Client: The target is a transcriptional regulator from Nitrospira: MEPIIPRDVGLFILKRIDSIAQLEAVLLLRQSPDTWWECKEVADRLYIPEKNCAPILAGLCGQGLLVCVNEQTKPVYRYRPDTGDLREMVDRLAYYYSKHLVPVSNLVHAKARTRIEGFARAFDLTSEE

The starting binder is a nanobody: QVQLQESGGGLVQAGGSLRLSCKASGITSSILFTTWYRQAPGKERELVALIPFDGDTNTVDSVKGRFTISRDNVQNTVYLEMNNLKPEDTAVYYCNAYSLSTSASYWGQGTQVTVSS

Here is the predicted structure of the unmutated complex.
Amino acid sequence: MEPIIPRDVGLFILKRIDSIAQLEAVLLLRQSPDTWWECKEVADRLYIPEKNCAPILAGLCGQGLLVCVNEQTKPVYRYRPDTGDLREMVDRLAYYYSKHLVPVSNLVHAKARTRIEGFARAFDLTSEE
Amino acid sequence: QVQLQESGGGLVQAGGSLRLSCKASGITSSILFTTWYRQAPGKERELVALIPFDGDTNTVDSVKGRFTISRDNVQNTVYLEMNNLKPEDTAVYYCNAYSLSTSASYWGQGTQVTVSS
Repeated sequence: MEPIIPRDVGLFILKRIDSIAQLEAVLLLRQSPDTWWECKEVADRLYIPEKNCAPILAGLCGQGLLVCVNEQTKPVYRYRPDTGDLREMVDRLAYYYSKHLVPVSNLVHAKARTRIEGFARAFDLTSEE
Repeated sequence: QVQLQESGGGLVQAGGSLRLSCKASGITSSILFTTWYRQAPGKERELVALIPFDGDTNTVDSVKGRFTISRDNVQNTVYLEMNNLKPEDTAVYYCNAYSLSTSASYWGQGTQVTVSS
């Protein structure tokens, strides 16, 4: 049985995509690549708190998926993958997310679970499984 | 579907070493990453190390520098090399593999590691 998600897309998600919110953020900005966004605007569109959105956008800038500049003391963000290969990979990610939502979501959750399980167990000695 | 078999556990004195093996069978080409977990008596299962099909490995801070995860693609086996073992490393160790073809994780049955002082 062949995987629905190609292995190179799967590795990209494993390496670069930490949450559904982050995935939704990069794809939102990709839809309007000439638009500059403030963090609050992105947070409002994703229905998440601004405090949770800011590190997502900063991380996407650090990965070379967004560009961040300061405009009158506020950071603004725009979609701009650093390379053509990265742009093509994000285009393929967008395609597979739109066509195969559940498999993509499962992988993002599986990746987040490996970090969350390790982190949660370090702090929550009374949790039940 | 993927099947995993752990081996290499046992009893060892503190400061000793063990190498655990996780041999995969079935549709192994669908594995995106493999993870080692451990569970001590009365404790929650915790992450130890992760190795993707391609790319950098990751180990948790509590075992950093002592444990190394690696893979042999010819044998379809992932290893956990454990050095300078301590009594707090005593646990059942489980491997887990995530399959892209089924979008699911598969667990081995576990192997016991006991570190005596």

Where does it sit?

Consultant: Mainly against two helical stretches of the target, around R7 to L14 and N106 to E117, which mix nonpolar and charged side chains. Numbering is sequential along each chain, not an antibody scheme. All structures and binding effects here come from computation, not measurement.

Client: What does S29D/N58E do?

Consultant: The backbone of binder S29, in CDR1, hydrogen-bonds to target R7, while N58, in CDR2, has no steady partner. Predicted binding is improved, so both mutations stay. D29 keeps the bond and E58 forms a salt bridge with target R115, suggesting that acidic groups suit these arginines.

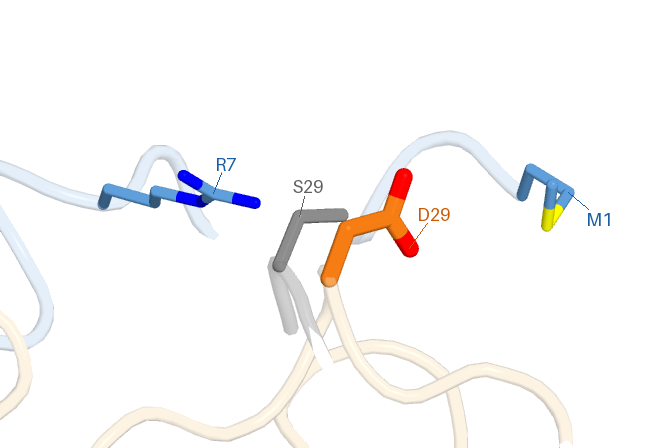
S29D near target M1 and R7, with the old side chain gray, the new one orange and target residues blue. Dashes in these pictures mark polar contacts in a single prediction; some don't hold up in repeat predictions, and the text doesn't count them.

Client: And adding F53L/A104S?

Consultant: Binder F53, in CDR2, rests against target R7; A104, in CDR3, makes no lasting contact. This mutant scores above the best design so far and replaces it. L53 still meets R7, and S104 remains free. Leucine may fit more easily, though either mutation could be responsible.

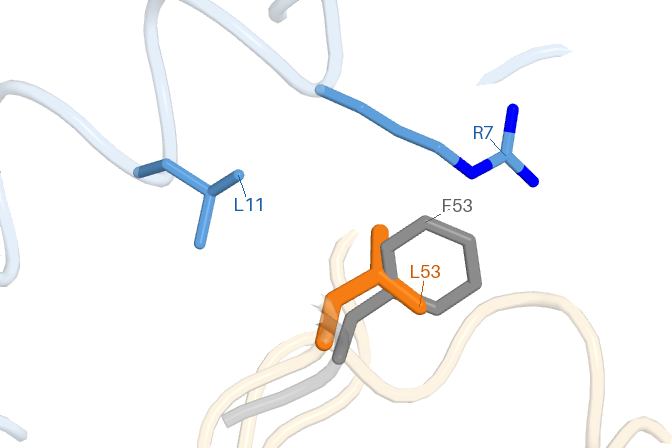
F53L beside target R7 and L11.

Client: What about P52L/Y98I?

Consultant: Binder P52 grazes target L11 and L14. Y98, in CDR3, lies against target N106, L107 and A110 and hydrogen-bonds to the L107 backbone. Computed binding goes down sharply, and no reliable pose emerges. Losing either the aromatic ring or proline's rigidity could explain it.

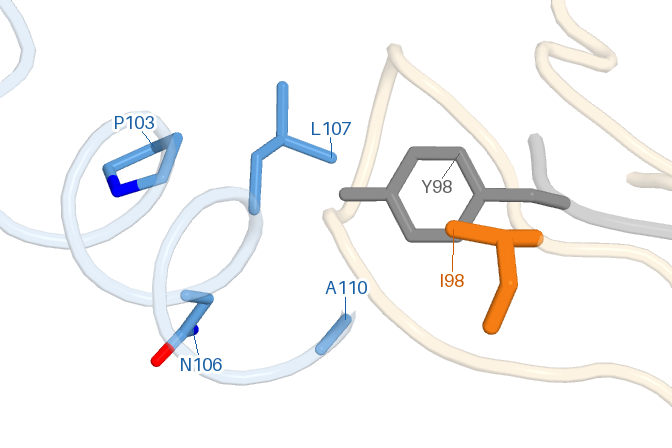
Y98I with target P103, N106, L107 and A110.

Client: How does L32M/E58P fare?

Consultant: Binder L32 nestles against target G10, L11 and L107, while E58 pairs with target R115. The predicted effect is strongly negative. The binder shifts, M32 trades target L107 for L14, and the salt bridge disappears. Proline may also distort the binder's backbone.

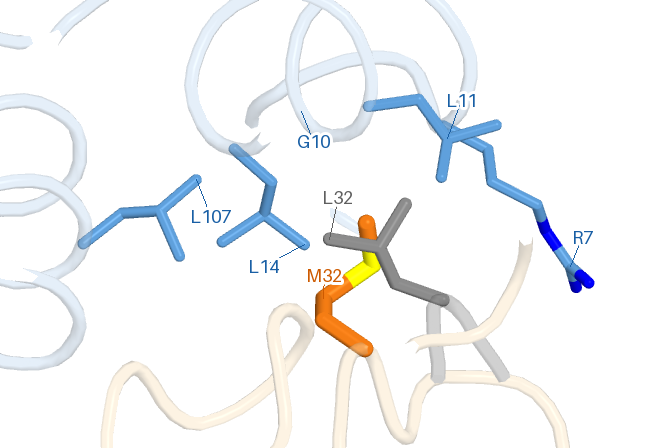
L32M among target G10, L11, L14 and L107.

Client: And P52L/S103P?

Consultant: Binder P52 lightly brushes target L11 and L14. Binder S103 touches target P103 and N106, with a backbone hydrogen bond to N106. The mutant scores far below the best design so far. L52 reaches target L11 and K15, but the pose moves and the N106 bond goes, plausibly because proline lacks a backbone NH.

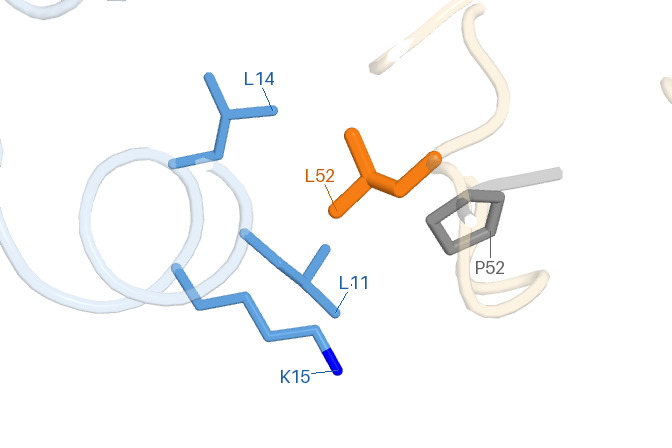
P52L near target L11, L14 and K15.

Client: What happens with D29L/L53F?

Consultant: Both binder residues meet target R7, D29 through a backbone hydrogen bond and L53 by packing. Predicted binding is greatly reduced. The placement is too uncertain to read contacts, but lost negative charge or added bulk near the arginine might contribute.

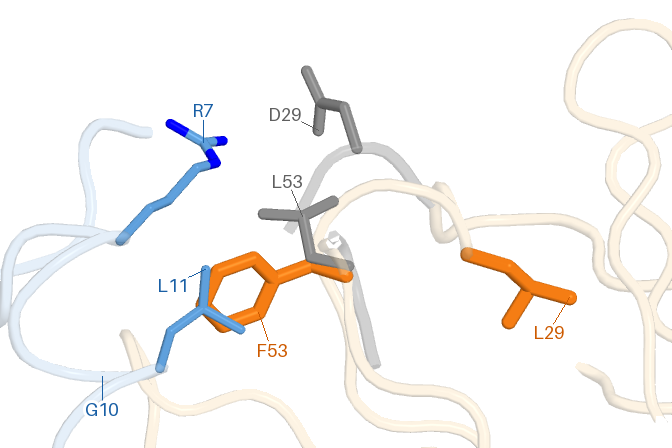
D29L/L53F laid onto the earlier design's pose, with target R7, G10 and L11.

Client: How about F33Y/S103G?

Consultant: Binder F33, in CDR1, spans target L14 and A110; binder S103 meets target P103 and N106. Computed binding goes down steeply. In a shifted pose, Y33 swaps target A110 for L107, and G103 keeps only the backbone bond. The added hydroxyl may suit this nonpolar patch poorly, and glycine may loosen CDR3.

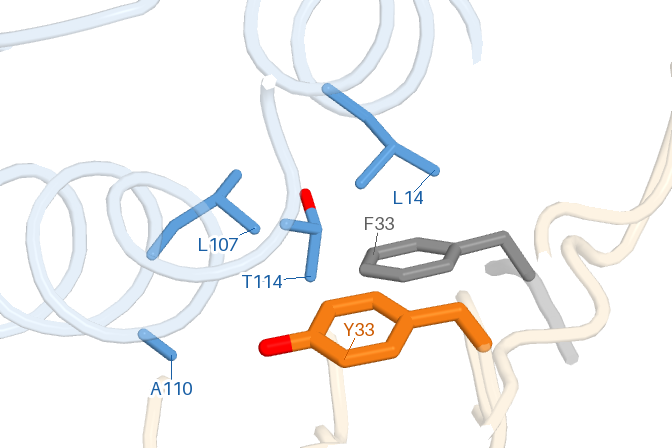
F33Y with target L14, L107, A110 and T114.

Client: And Y98F/S103A?

Consultant: Binder Y98 covers target N106, L107 and A110 and bonds to the L107 backbone, while S103 sits against target P103 and N106. The predicted effect is positive, making this the best design so far. F98 keeps the packing without the hydrogen bond, and A103 retains the P103 contact and N106 bond. Binder L32 gains target L14, L53 gains target L11, and L100 forms a backbone bond with target I4. Shedding two hydroxyls may let the loops settle more snugly.

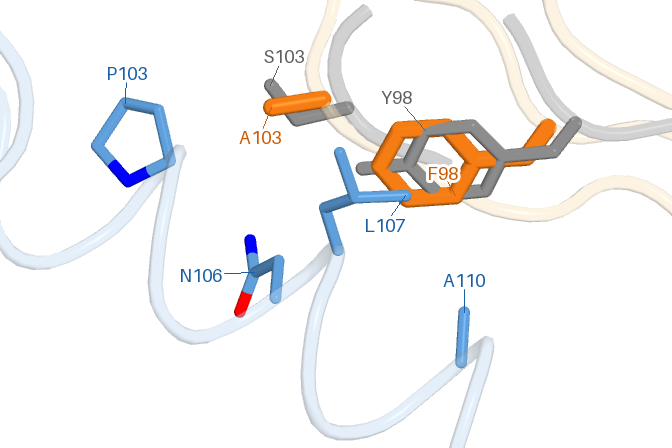
Y98F/S103A beside target P103, N106, L107 and A110.

Client: From there, what does L53D/L100V do?

Consultant: Binder L53 leans on target R7 and L11; L100 touches target I5 and R7, besides bonding to I4. Predicted binding is reduced. D53 forms a salt bridge with R7 but leaves L11, and V100 adds a backbone bond to I5 but leaves R7 as the pose shifts. The new polar contacts apparently fail to repay the lost packing.

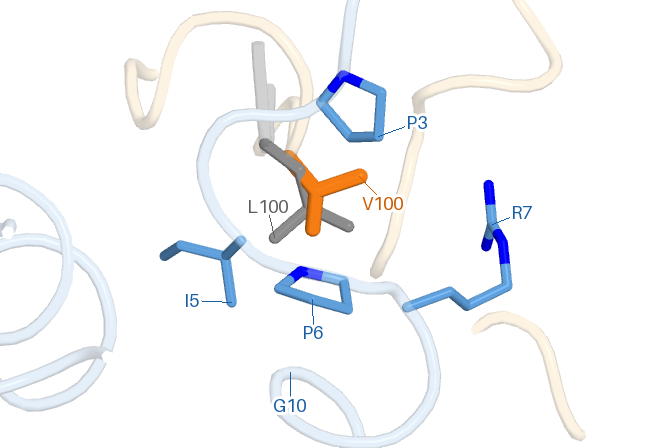
L100V near target P3, I5 and R7.

Client: What about F33L/L50Y?

Consultant: Binder F33 contacts target L14 and A110, and binder L50 meets target T114. This scores below the best design so far. L33 holds only L14, and Y50 finds no steady partner. Leucine may be too small to span both helices, and tyrosine too bulky beside T114.

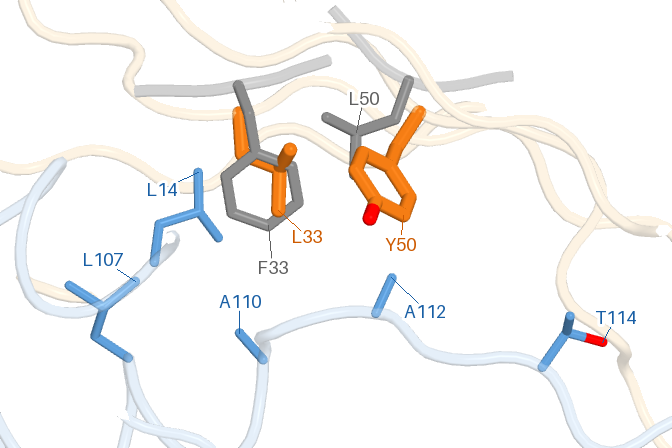
F33L/L50Y with target L14, A110 and T114.

Client: And D54Q/N96W?

Consultant: Binder D54 touches target L11 and forms a salt bridge with K15; binder N96 has no stable contact. Computed binding goes down. Q54 keeps L11 and W96 reaches target A110, but binder positions 54 and 56 both lose their bridges to K15. That charge pairing probably outweighs the added contact.

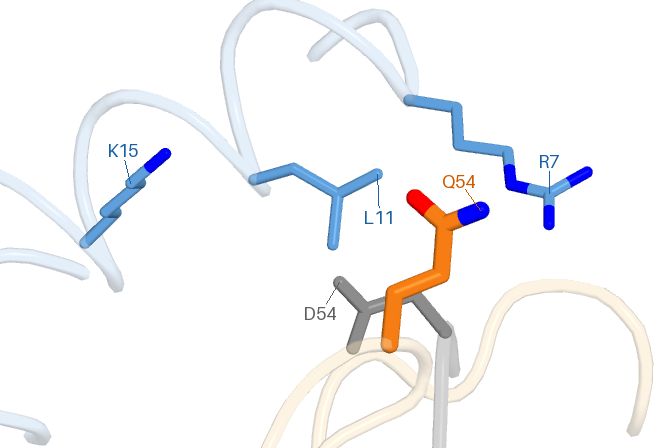
D54Q beside target R7, L11 and K15.

Client: How does D29V/F98V do?

Consultant: Binder D29 now only skims target R7, whereas F98 presses on target N106, L107 and A110. The predicted effect is heavily negative, with no dependable pose. Valine probably cannot fill the ring's space, although losing the charge at 29 may matter too.

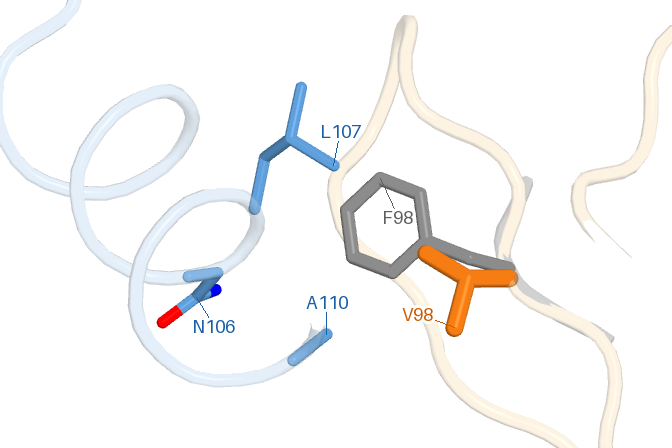
F98V laid onto the earlier design's pose, with target N106, L107 and A110.

Client: What of T35F/F98L?

Consultant: Binder T35 hardly reaches target T114, and F98 occupies the target's N106, L107 and A110 patch. Predicted binding is much reduced, and the binder cannot be placed with confidence. Leucine may be a poor substitute for a flat ring, or F35 may crowd the interface.

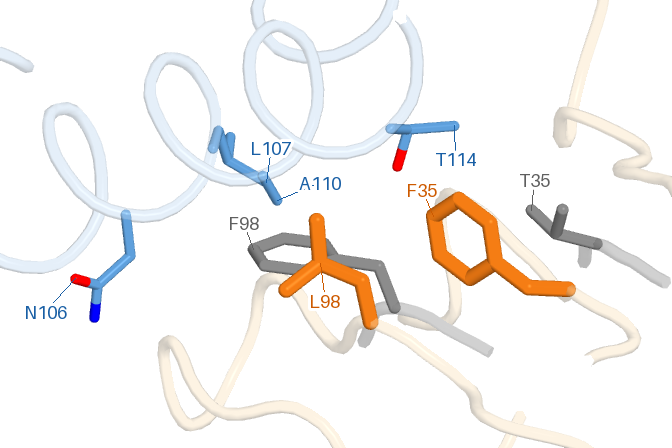
T35F/F98L with target N106, L107, A110 and T114.

Client: And L53F/T102S?

Consultant: Binder L53 rests on target R7 and L11, while T102 just brushes target I4. The mutant scores far below the best design so far. F53 adds target D8, and S102 has no steady contact. The pose shifts, separating binder L32, F33 and L47 from target L107, A110 and T114, respectively. The larger ring may lever the binder off that helix.

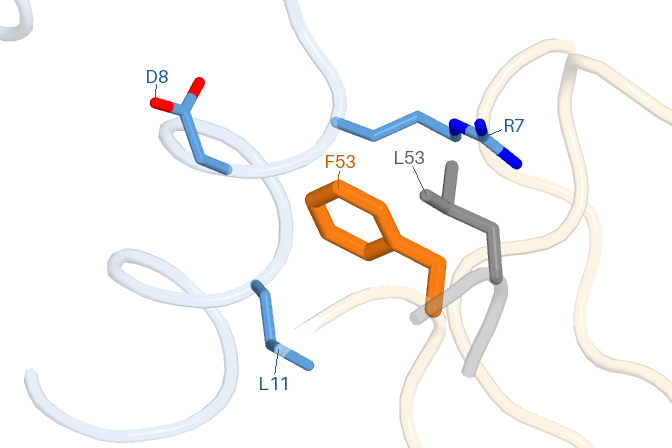
L53F near target R7, D8 and L11.

Client: What does P52L/A103S give?

Consultant: Binder P52 touches target L14; A103 touches target P103 and bonds through its backbone to N106. Computed binding goes down. Yet L52 adds target L11 and K15, and S103 adds a hydrogen bond to the backbone of target P103, so the contacts don't explain the drop.

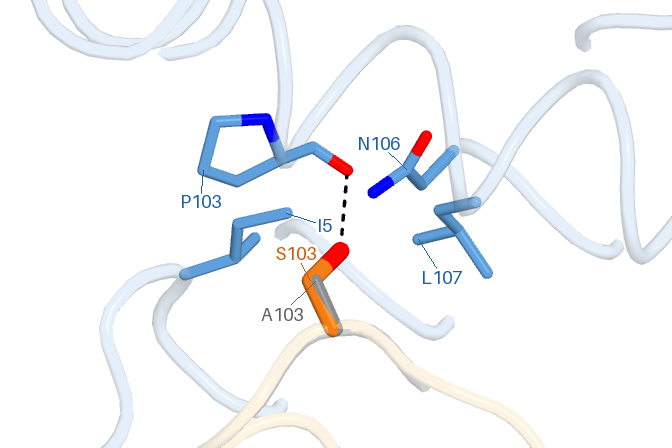
A103S with target I5, P103, N106 and L107.

Client: Which design comes out best overall?

Consultant: The one carrying S29D/F53L/N58E/Y98F/S103A/A104S, which scores far above the start and has a confidently predicted interface: QVQLQESGGGLVQAGGSLRLSCKASGITDSILFTTWYRQAPGKERELVALIPLDGDTETVDSVKGRFTISRDNVQNTVYLEMNNLKPEDTAVYYCNAFSLSTASSYWGQGTQVTVSS

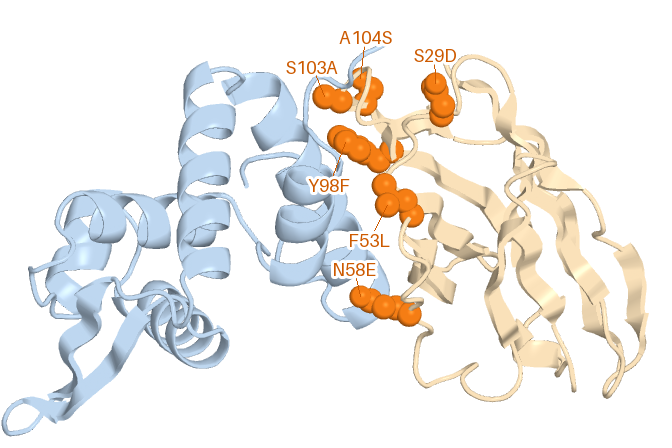
The final complex, with the target pale blue, the binder pale orange and side chains that differ from the start as orange spheres.

Client: So what does this target want from a binder?

Consultant: The predictions favor a nonpolar core spanning both helices. Binder L32 and F33 link the target's L14 region to L107 and A110, and an aromatic ring at 98 covers target N106, L107 and A110. Around these, they favor leucine at binder 50, 53 and 100, proline at 52, and alanine at 103, with CDR3 backbone bonds to target I4 and N106. Acidic binder D54 and D56 complement target K15. Binder D29 and E58 are retained, though neither keeps a firm contact.

The mutations come in pairs, so individual roles are inferred. Still, the predictions argue against aliphatic residues at binder 98, tyrosine or leucine at 33, extra bulk at 35, 50, 52 or 53, proline at 58 or 103, and removing the charge at 54.